# Fitting a nanobody to ribonuclease P protein component 1

A surface rich in charged side chains poses a hard chemical problem: water already solvates it well, so a binder must repay the cost of displacing that water with close packing and well-placed polar partners. Ribonuclease P protein component 1, a subunit of the enzyme that trims precursor tRNA, presents this problem to a 116-residue nanobody.

Target sequence: MNKDKIIEFLRGEFIGEKVEIIDSTNRDLINIKGRIIDETKNMFELETDKGIKKVQKKICKFKFLNEKIIIDGKIINYRPEDRLIKKFKDW

Starting nanobody: QLQLVESGGGLVQAGGSMRLSCAASGTSSITYTGWHRQAPGKQRELVAKIYGDFPTYDDSVKGRFTISRDNTKNTVYLQMNSLKVEDTAVYYCAARPESNSRQLYWGQGTQVTVSS

Computed backbone of the complex, before any changes:
């Protein structure tokens, strides 16, 4: 996925996306798979096969399964409405 | 203010095709639209989305579904080909307007039924 597509993805809506947590400072979160059903600045709420789980974005790396990309949760630690105006290109 | 109206649903045989439309009214242009679906007894799931010129698809529909946009009509389409019984669901469009990105707006949904 090229840089422009990644930026468009990072500004987009995450509700409904399927993710796997592939790394975390909390080892109990690693390998959890779920669908994002809610998002706040700091948290994703994931629907998993074992129930609903709230996870901190900033301590996790997420593999977005449909897009096949890995995003460090610190990069997206914003409210959904604030991510739309982020200038990711200024990195 | 942003109002979304889905249309185009109905009954179709497996292997068939159908095009859904999501018409937006009441405000300015839209930069994000997503199609979601909800089968009976299941959670609503993302099927396809488009932000700017970049479409993304759920793996279950890749190669069969195409999302597209007609900015002159403020309308987003979902072309569904090679339909399967498991595609049966209520399909909802969701959108964020360019002028007010803080709220995700939802349509009322349109039923798609795929018979074998």
């Amino acid at each position: 996925m090229n840089k422009d597509k990644i930026i468009e993805f990072l500004r987009g809506e995450f509700i409904g996306e399927k993710v796997e947590i592939i790394d975390s400072t909390n080892r109990d979160l690693i390998n959890i798979k779920g669908r994002i059903i809610d998002e706040t600045k700091n948290m994703f709420e994931l629907e998993t096969d074992k129930g609903i789980k709230k996870v901190q974005k900033k301590i996790c790396k997420f593999k977005f399964l449909n897009e096949k990309i890995i995003i460090d949760g610190k990069i997206i630690n914003y409210r959904p409405e604030d991510r739309l105006i982020k200038k990711f290109k200024d990195w | 203010q942003l109002q979304l109206v889905e249309s185009g649903g109905g009954l179709v045989q497996a292997g068939g095709s159908m095009r859904l439309s999501c018409a937006a009214s009441g405000t300015s242009s839209i930069t994000y639209t997503g199609w979601h679906r909800q089968a009976p007894g299941k959670q609503r799931e993302l099927v396809a989305k488009i932000y700017g010129d970049f479409p993304t698809y759920d793996d279950s529909v890749k190669g069969r579904f195409t999302i597209s946009r007609d900015n002159t009509k403020n309308t987003v389409y979902l072309q569904m080909n090679s339909l399967k019984v498991e595609d049966t669901a209520v399909y909802y469009c969701a959108a964020r307007p360019e002028s007010n990105s803080r709220q995700l707006y939802w349509g009322q949904g349109t039923q798609v039924t795929v018979s074998s």

All structures and binding outcomes here come from computation, and none from measurement. Numbering is sequential along each chain and follows no antibody scheme. Each variant is made from, and compared with, the best design so far, called the incumbent. The first incumbent is the starting nanobody, which cannot be placed reliably on the target.

## 1. L104K

Q: What happens when L104K puts a positive charge in the binder's CDR3?

A: The variant underperforms in silico, and Leu104 stays. Neither design has a dependable binding geometry, so contacts cannot explain the difference.

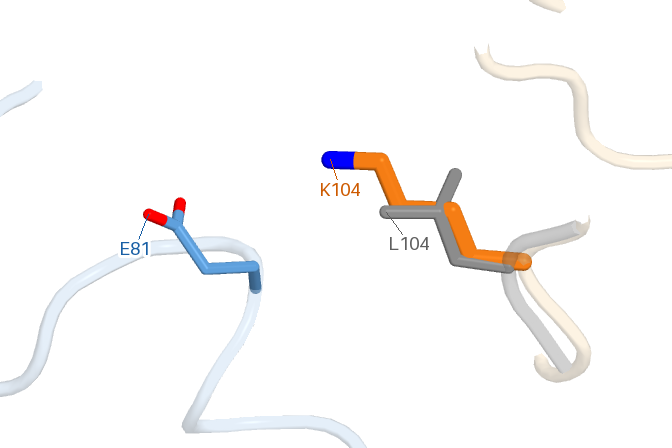
L104K near target Glu81, with the old binder laid onto the new pose, the old side chain gray, the new one orange and target residues blue. Here and below, any dashes link polar atoms that lie close in one sampled model; the text goes by what most predictions agree on, which may be fewer bonds.

## 2. F54H

Q: How does F54H, a smaller and more polar ring in CDR2, compare?

A: It gives a poorer predicted binder and is dropped. The placement remains uncertain, leaving the cause unknown.

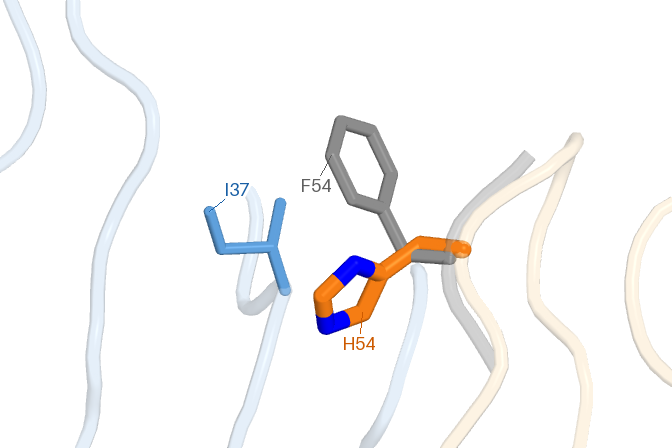
F54H near target Ile37, with the old binder laid onto the new pose.

## 3. F54Y/P55T/S101L

Q: What comes of changing CDR2 and CDR3 together with F54Y/P55T/S101L?

A: The modelled interface improves, and this variant becomes the incumbent. A well-defined pose appears, in which binder Tyr54 rests against target Met1, Glu8 and Phe9 and makes a backbone hydrogen bond to Glu8. Binder Leu101 meets target Glu81 and Leu84, while Thr55 has no lasting contact. Because the changes arrive together, this comparison credits none individually.

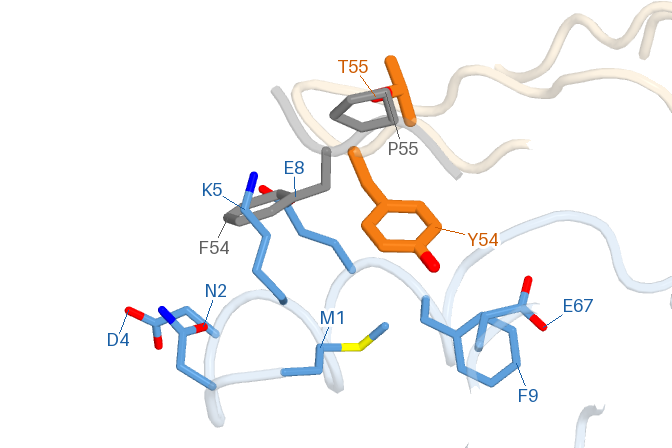
F54Y/P55T with target Met1, Asn2, Asp4, Lys5, Glu8, Phe9 and Glu67.

## 4. Y54F

Q: Does removing the hydroxyl with Y54F matter?

A: The prediction is essentially unchanged, and Tyr54 stays. Phe54 keeps the same contacts and adds target Lys5 and Glu67. Binder Asp53 gains backbone hydrogen bonds to target Lys5 and Glu8, and binder Thr56 reaches Glu67, all without net benefit. The preceding gain therefore probably comes from P55T, S101L or both.

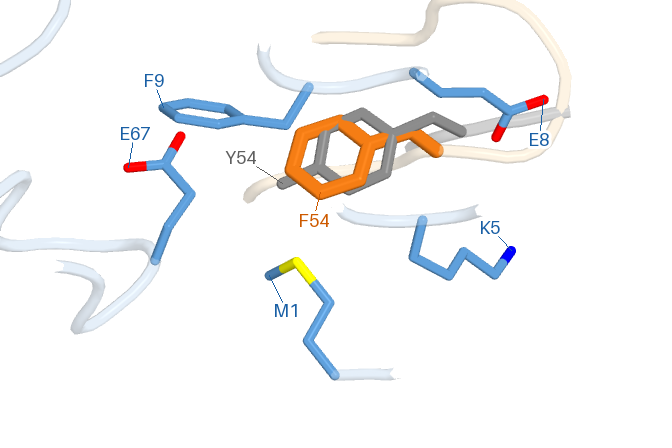
Y54F with target Met1, Lys5, Glu8, Phe9 and Glu67.

## 5. Y54P

Q: And if Y54P puts proline at the same position?

A: The variant comes out far behind in the prediction and is discarded. The pose that set Tyr54 against target Met1, Glu8 and Phe9 is no longer reliable. Proline removes the aromatic surface and constrains the backbone, and either could be responsible.

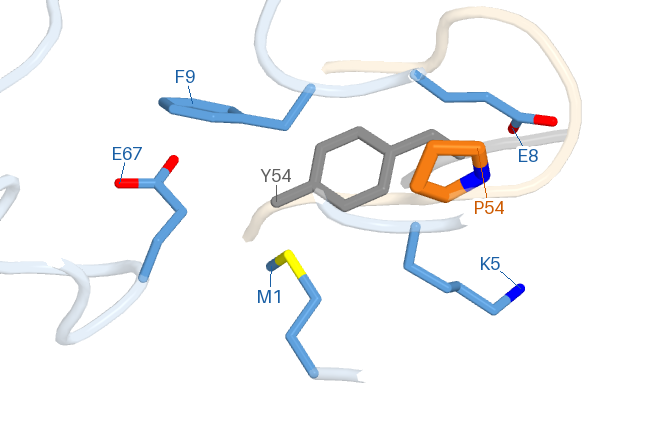
Y54P with target Met1, Lys5, Glu8, Phe9 and Glu67.

## 6. Y51Q

Q: What does Y51Q do by trading a CDR2 ring for a flexible amide?

A: It ties in silico, so Tyr51 remains. The tyrosine lies against target Arg11 and Gly12 and hydrogen-bonds to Arg11 and the Leu84 backbone. Gln51 instead bonds to the backbone of target Glu13, which may compensate.

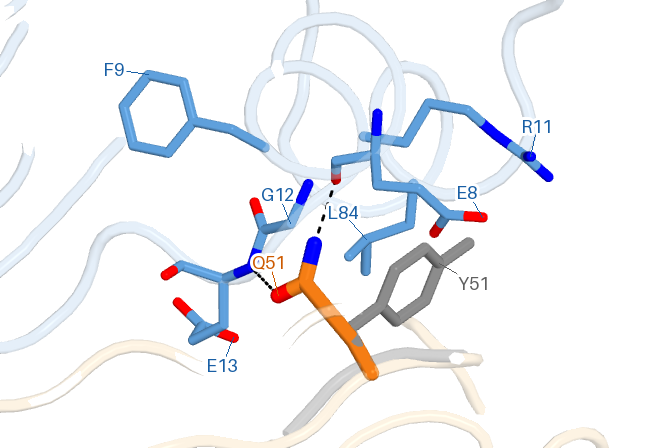
Y51Q with target Arg11, Gly12, Glu13 and Leu84.

## 7. R96Y

Q: How does R96Y, replacing a CDR3 charge with an aromatic ring, fare?

A: The predicted effect is strongly negative, and Arg96 stays. The arginine forms a salt bridge with target Glu13, whereas the tyrosine variant has no trustworthy placement. The rigid ring may fit poorly, although this comparison cannot separate shape from charge.

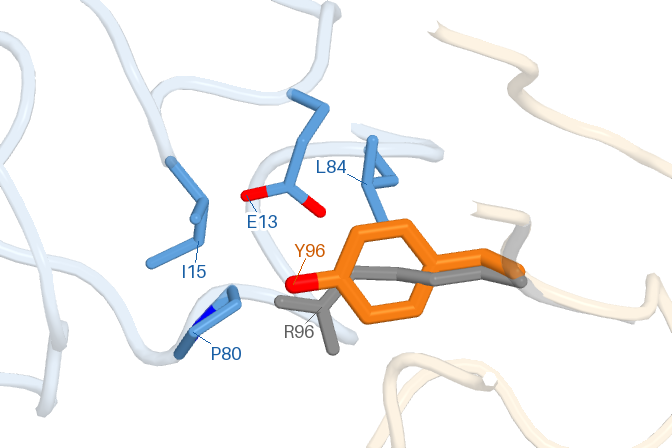
R96Y laid onto the earlier design's pose, with target Glu13, Ile15, Pro80 and Leu84.

## 8. L104T

Q: What follows when L104T makes this CDR3 side chain small and polar?

A: The variant is a far better predicted binder and takes over as incumbent. Leu104 leaned on target Ile15, while Thr104 packs against and hydrogen-bonds to target Glu13. A short hydroxyl-bearing side chain plausibly suits that carboxylate, though the long lysine tried earlier did not help.

The pose also shifts. Binder Tyr32, Gln43 and Glu45 gain packing against target Gly12, Ile37 and Arg35, respectively. Binder Arg44 and Lys49 lose hydrogen bonds to target Arg35 and Glu13, and Tyr51 stops packing against target Arg11. The benefit may reflect this whole rearrangement.

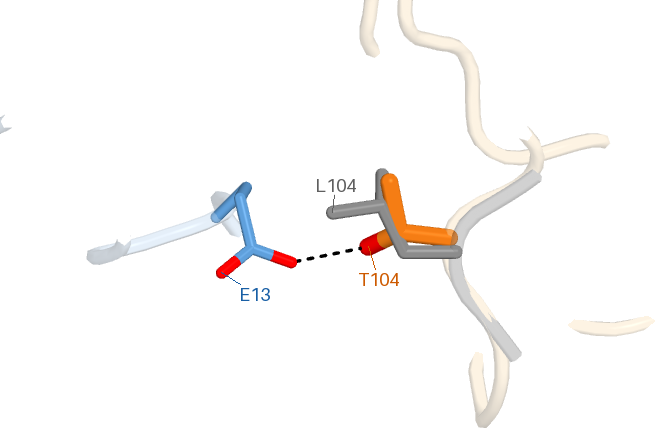
L104T beside target Glu13, with the old binder laid onto the new pose.

## 9. Y32A

Q: What if Y32A cuts a CDR1 side chain down to a methyl group?

A: The modelled interface deteriorates sharply, and the change is dropped. Tyr32 covers target Gly12 and Glu13, which alanine seems too short to reach. Binder Lys49 trades its salt bridge with target Glu67 for a bond to the Glu13 backbone, and binder Leu46 and Asp58 lose hydrogen bonds to target Gly16 and Asn66.

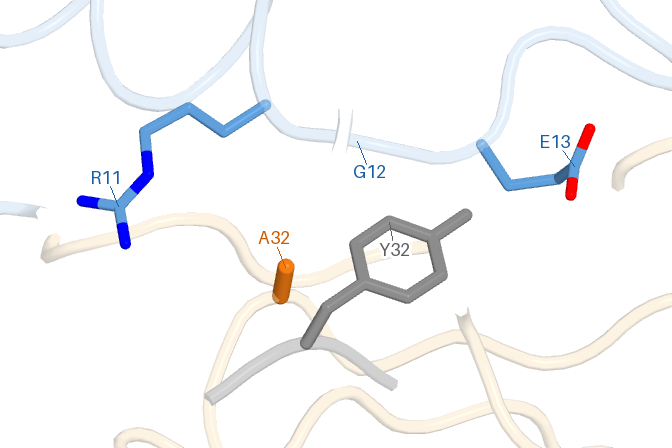
Y32A with target Arg11, Gly12 and Glu13.

## 10. Y32W

Q: What about a larger ring there, with Y32W?

A: This variant outperforms the incumbent in silico and replaces it. Trp32 covers the same target residues, and its broad indole may suit the backbone that glycine leaves exposed. Binder Arg96 and Trp106 gain packing against target Glu13 and Ile15, respectively, although binder Asp58 loses a salt bridge with target Arg35.

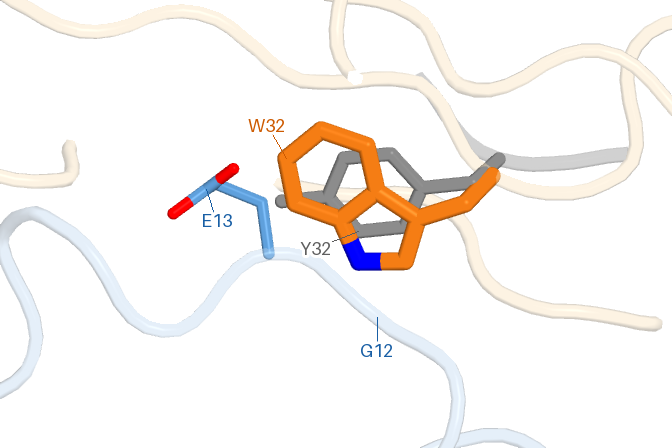
Y32W with target Gly12 and Glu13.

## 11. G52E

Q: How does CDR2 respond when G52E adds an acidic side chain?

A: The result is a much poorer predicted binder, so Gly52 stays. The glycine only grazes target Glu8, and with glutamate the pose becomes uncertain. Crowding is a plausible cause, perhaps compounded by charge repulsion.

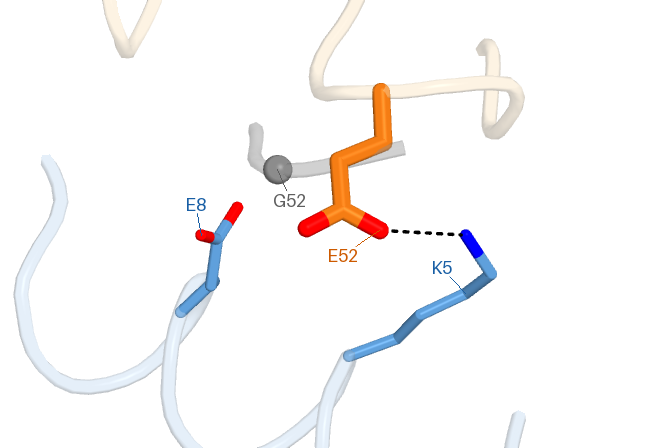
G52E with target Lys5 and Glu8.

## 12. R102K

Q: Does exchanging one positive residue for another in CDR3, R102K, make a difference?

A: The two finish level in the prediction, and Arg102 is retained. Packing moves from target Leu84 to target Glu81, apparently an even trade.

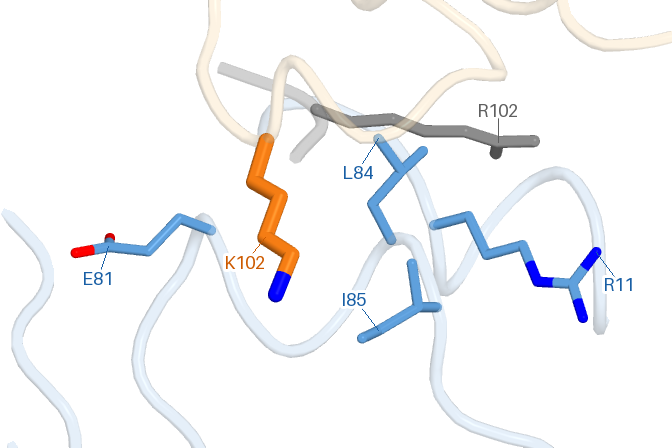
R102K with target Arg11, Glu81, Leu84 and Ile85.

## 13. P97S

Q: What does P97S do by lifting a backbone constraint in CDR3?

A: Its predicted effect is neutral, and the incumbent stands. Pro97 has no persistent target contact and Ser97 merely brushes target Leu84, suggesting a peripheral position.

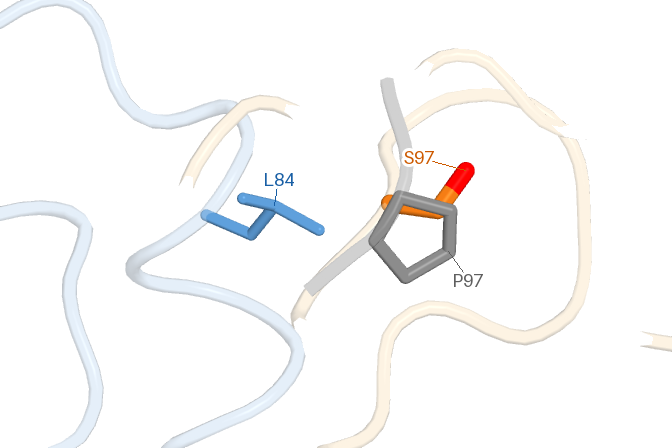
P97S near target Leu84.

## 14. R96Y

Q: With Thr104 and Trp32 now in the binder, how does R96Y fare?

A: It again underperforms heavily in silico and is set aside. Here Arg96 lies against target Gly12 and Glu13, forms a salt bridge with Glu13 and hydrogen-bonds to the Arg11 and Pro80 backbones, though it sits near the like charge of target Arg83. Tyrosine leaves no reliable pose, again suggesting an awkward fit for the ring.

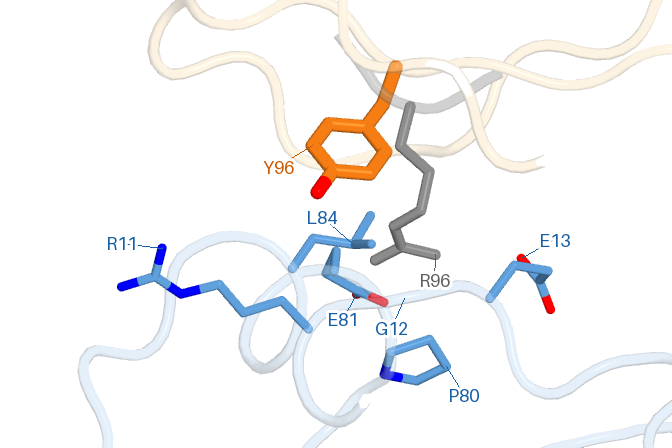
R96Y with target Arg11, Gly12, Glu13, Pro80, Glu81 and Leu84.

## 15. G52S

Q: What happens with G52S, a small, uncharged addition to CDR2?

A: The modelled interface deteriorates greatly, and glycine is kept. Ser52 presses against target Glu8, while binder Tyr54 loses its hydrogen bond and packing with target Asp4, and Lys49 its packing with target Glu67. Binder Arg102 gains a salt bridge to target Asp82 but approaches the positive Arg79. Since serine and glutamate both fare badly, the position probably needs glycine's size or backbone freedom.

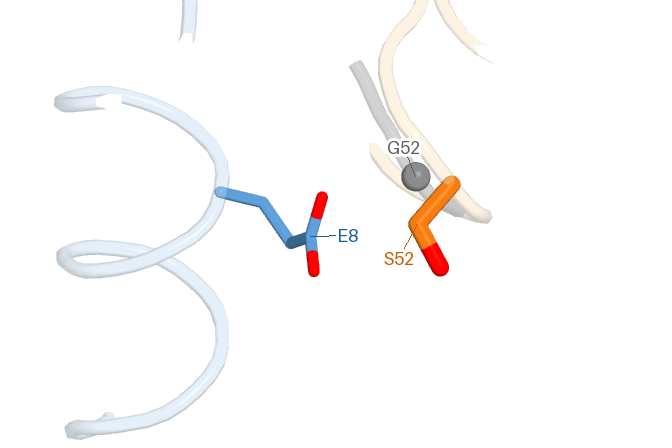
G52S beside target Glu8.

## 16. R96I

Q: What does a branched hydrocarbon do in CDR3, with R96I?

A: The variant comes out ahead in the prediction and becomes the incumbent. Ile96 gives up arginine's salt bridge and hydrogen bonds but still packs against target Gly12 and Glu13, adding Leu84. Binder Arg102 now contacts target Arg11 and bonds to its backbone, and Asp58 regains its bridge to target Arg35, while Trp106 leaves target Ile15. Compact packing and relief from repulsion by target Arg83 may outweigh the lost bonds. Tyrosine's problem thus looks more like shape than missing charge.

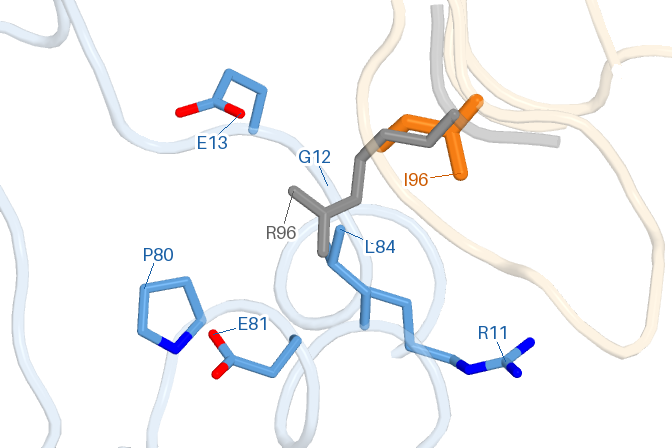
R96I with target Arg11, Gly12, Glu13, Pro80, Glu81 and Leu84.

## 17. W32F

Q: How does a plain phenyl ring in CDR1, W32F, compare?

A: It is a far poorer predicted binder, so Trp32 stays. Phe32 still touches target Gly12 and Glu13, so its own partners do not explain the drop. Elsewhere, binder Asp59 loses a backbone hydrogen bond to target Asn66, and Arg102 its packing against target Arg11. Ring breadth, or a polar group such as tyrosine and tryptophan carry, may help seat the binder.

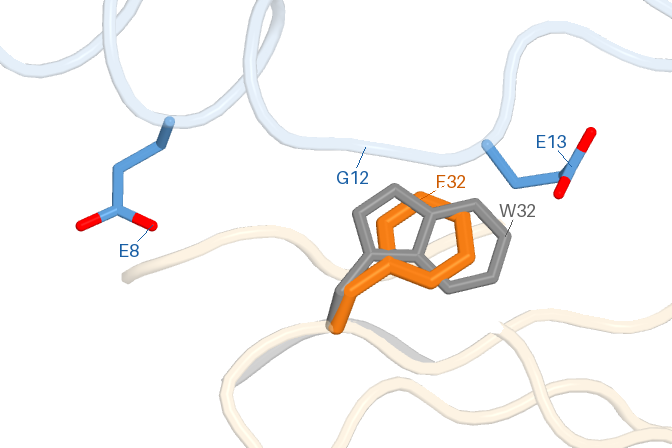
W32F with target Glu8, Gly12 and Glu13.

## 18. Y51D/G52R/T56H

Q: What results from reworking CDR2 with Y51D/G52R/T56H?

A: The predicted effect is severely negative, and the incumbent holds. Beforehand, binder Tyr51 lies against target Lys5, Glu8 and Phe9, Gly52 skims Glu8, and Thr56 meets target Asn66 and Glu67. Afterwards, the binder cannot be placed with confidence. Losing glycine is a reasonable suspect, but no change is isolated.

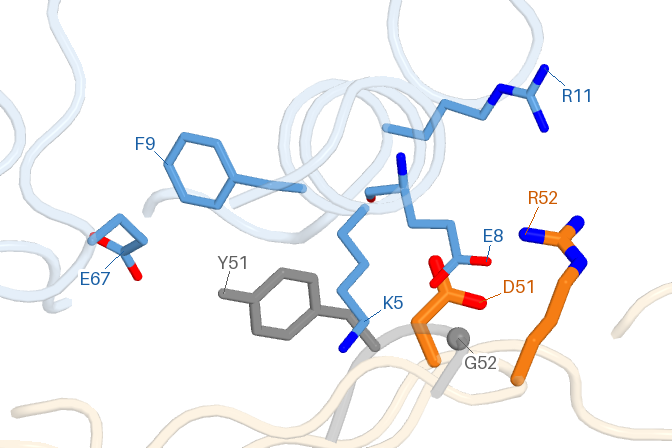
Y51D/G52R with target Lys5, Glu8, Phe9, Arg11 and Glu67.

## What this target wants from a binder

The best design overall is variant 16, which carries Y32W/F54Y/P55T/R96I/S101L/L104T. It far outperforms the start in silico and has a confidently modelled interface.

Final sequence: QLQLVESGGGLVQAGGSMRLSCAASGTSSITWTGWHRQAPGKQRELVAKIYGDYTTYDDSVKGRFTISRDNTKNTVYLQMNSLKVEDTAVYYCAAIPESNLRQTYWGQGTQVTVSS

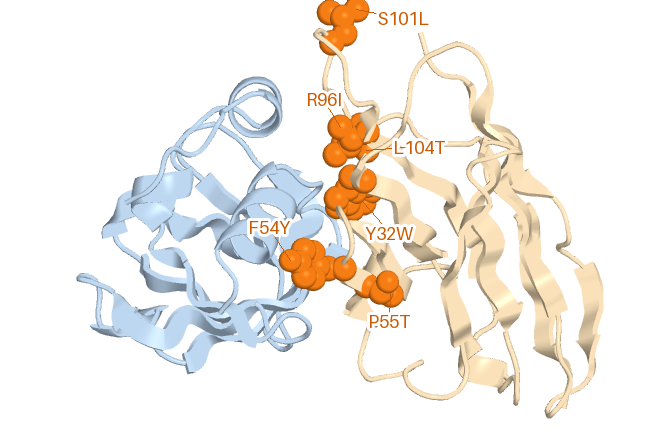
The whole final complex, with the target pale blue, the binder pale orange and side chains that differ from the start as orange spheres.

The predictions favor surrounding target Gly12 and Glu13 with a broad tryptophan at binder position 32, a compact isoleucine at 96 and a small hydrogen-bonding threonine at 104. Nearby, binder Arg102 lies against target Arg11, Leu84 and Ile85, though lysine serves equally in an earlier incumbent.

In CDR2, they favor glycine at 52 and tyrosine or phenylalanine at 54. In the final model, Tyr54 hydrogen-bonds to target Asn2 and Asp4, and Tyr51 covers target Lys5, Glu8 and Phe9, although glutamine is tolerated at 51 before the pose shifts.

Positions never varied supply the charge pairs: binder Glu45 with target Arg35, binder Lys49 with target Glu17 and Glu67, and binder Asp58 with target Lys18 and Arg35. Binder Leu46 adds a backbone hydrogen bond to target Gly16.

The predictions disfavor replacing Gly52, placing alanine or phenylalanine at 32, and putting proline at 54 or tyrosine at 96. Histidine at 54 and lysine at 104 also fall behind, though only the starting background tests them. Even on this highly charged surface, a side chain that fits can be a better predicted choice than one that forms a salt bridge.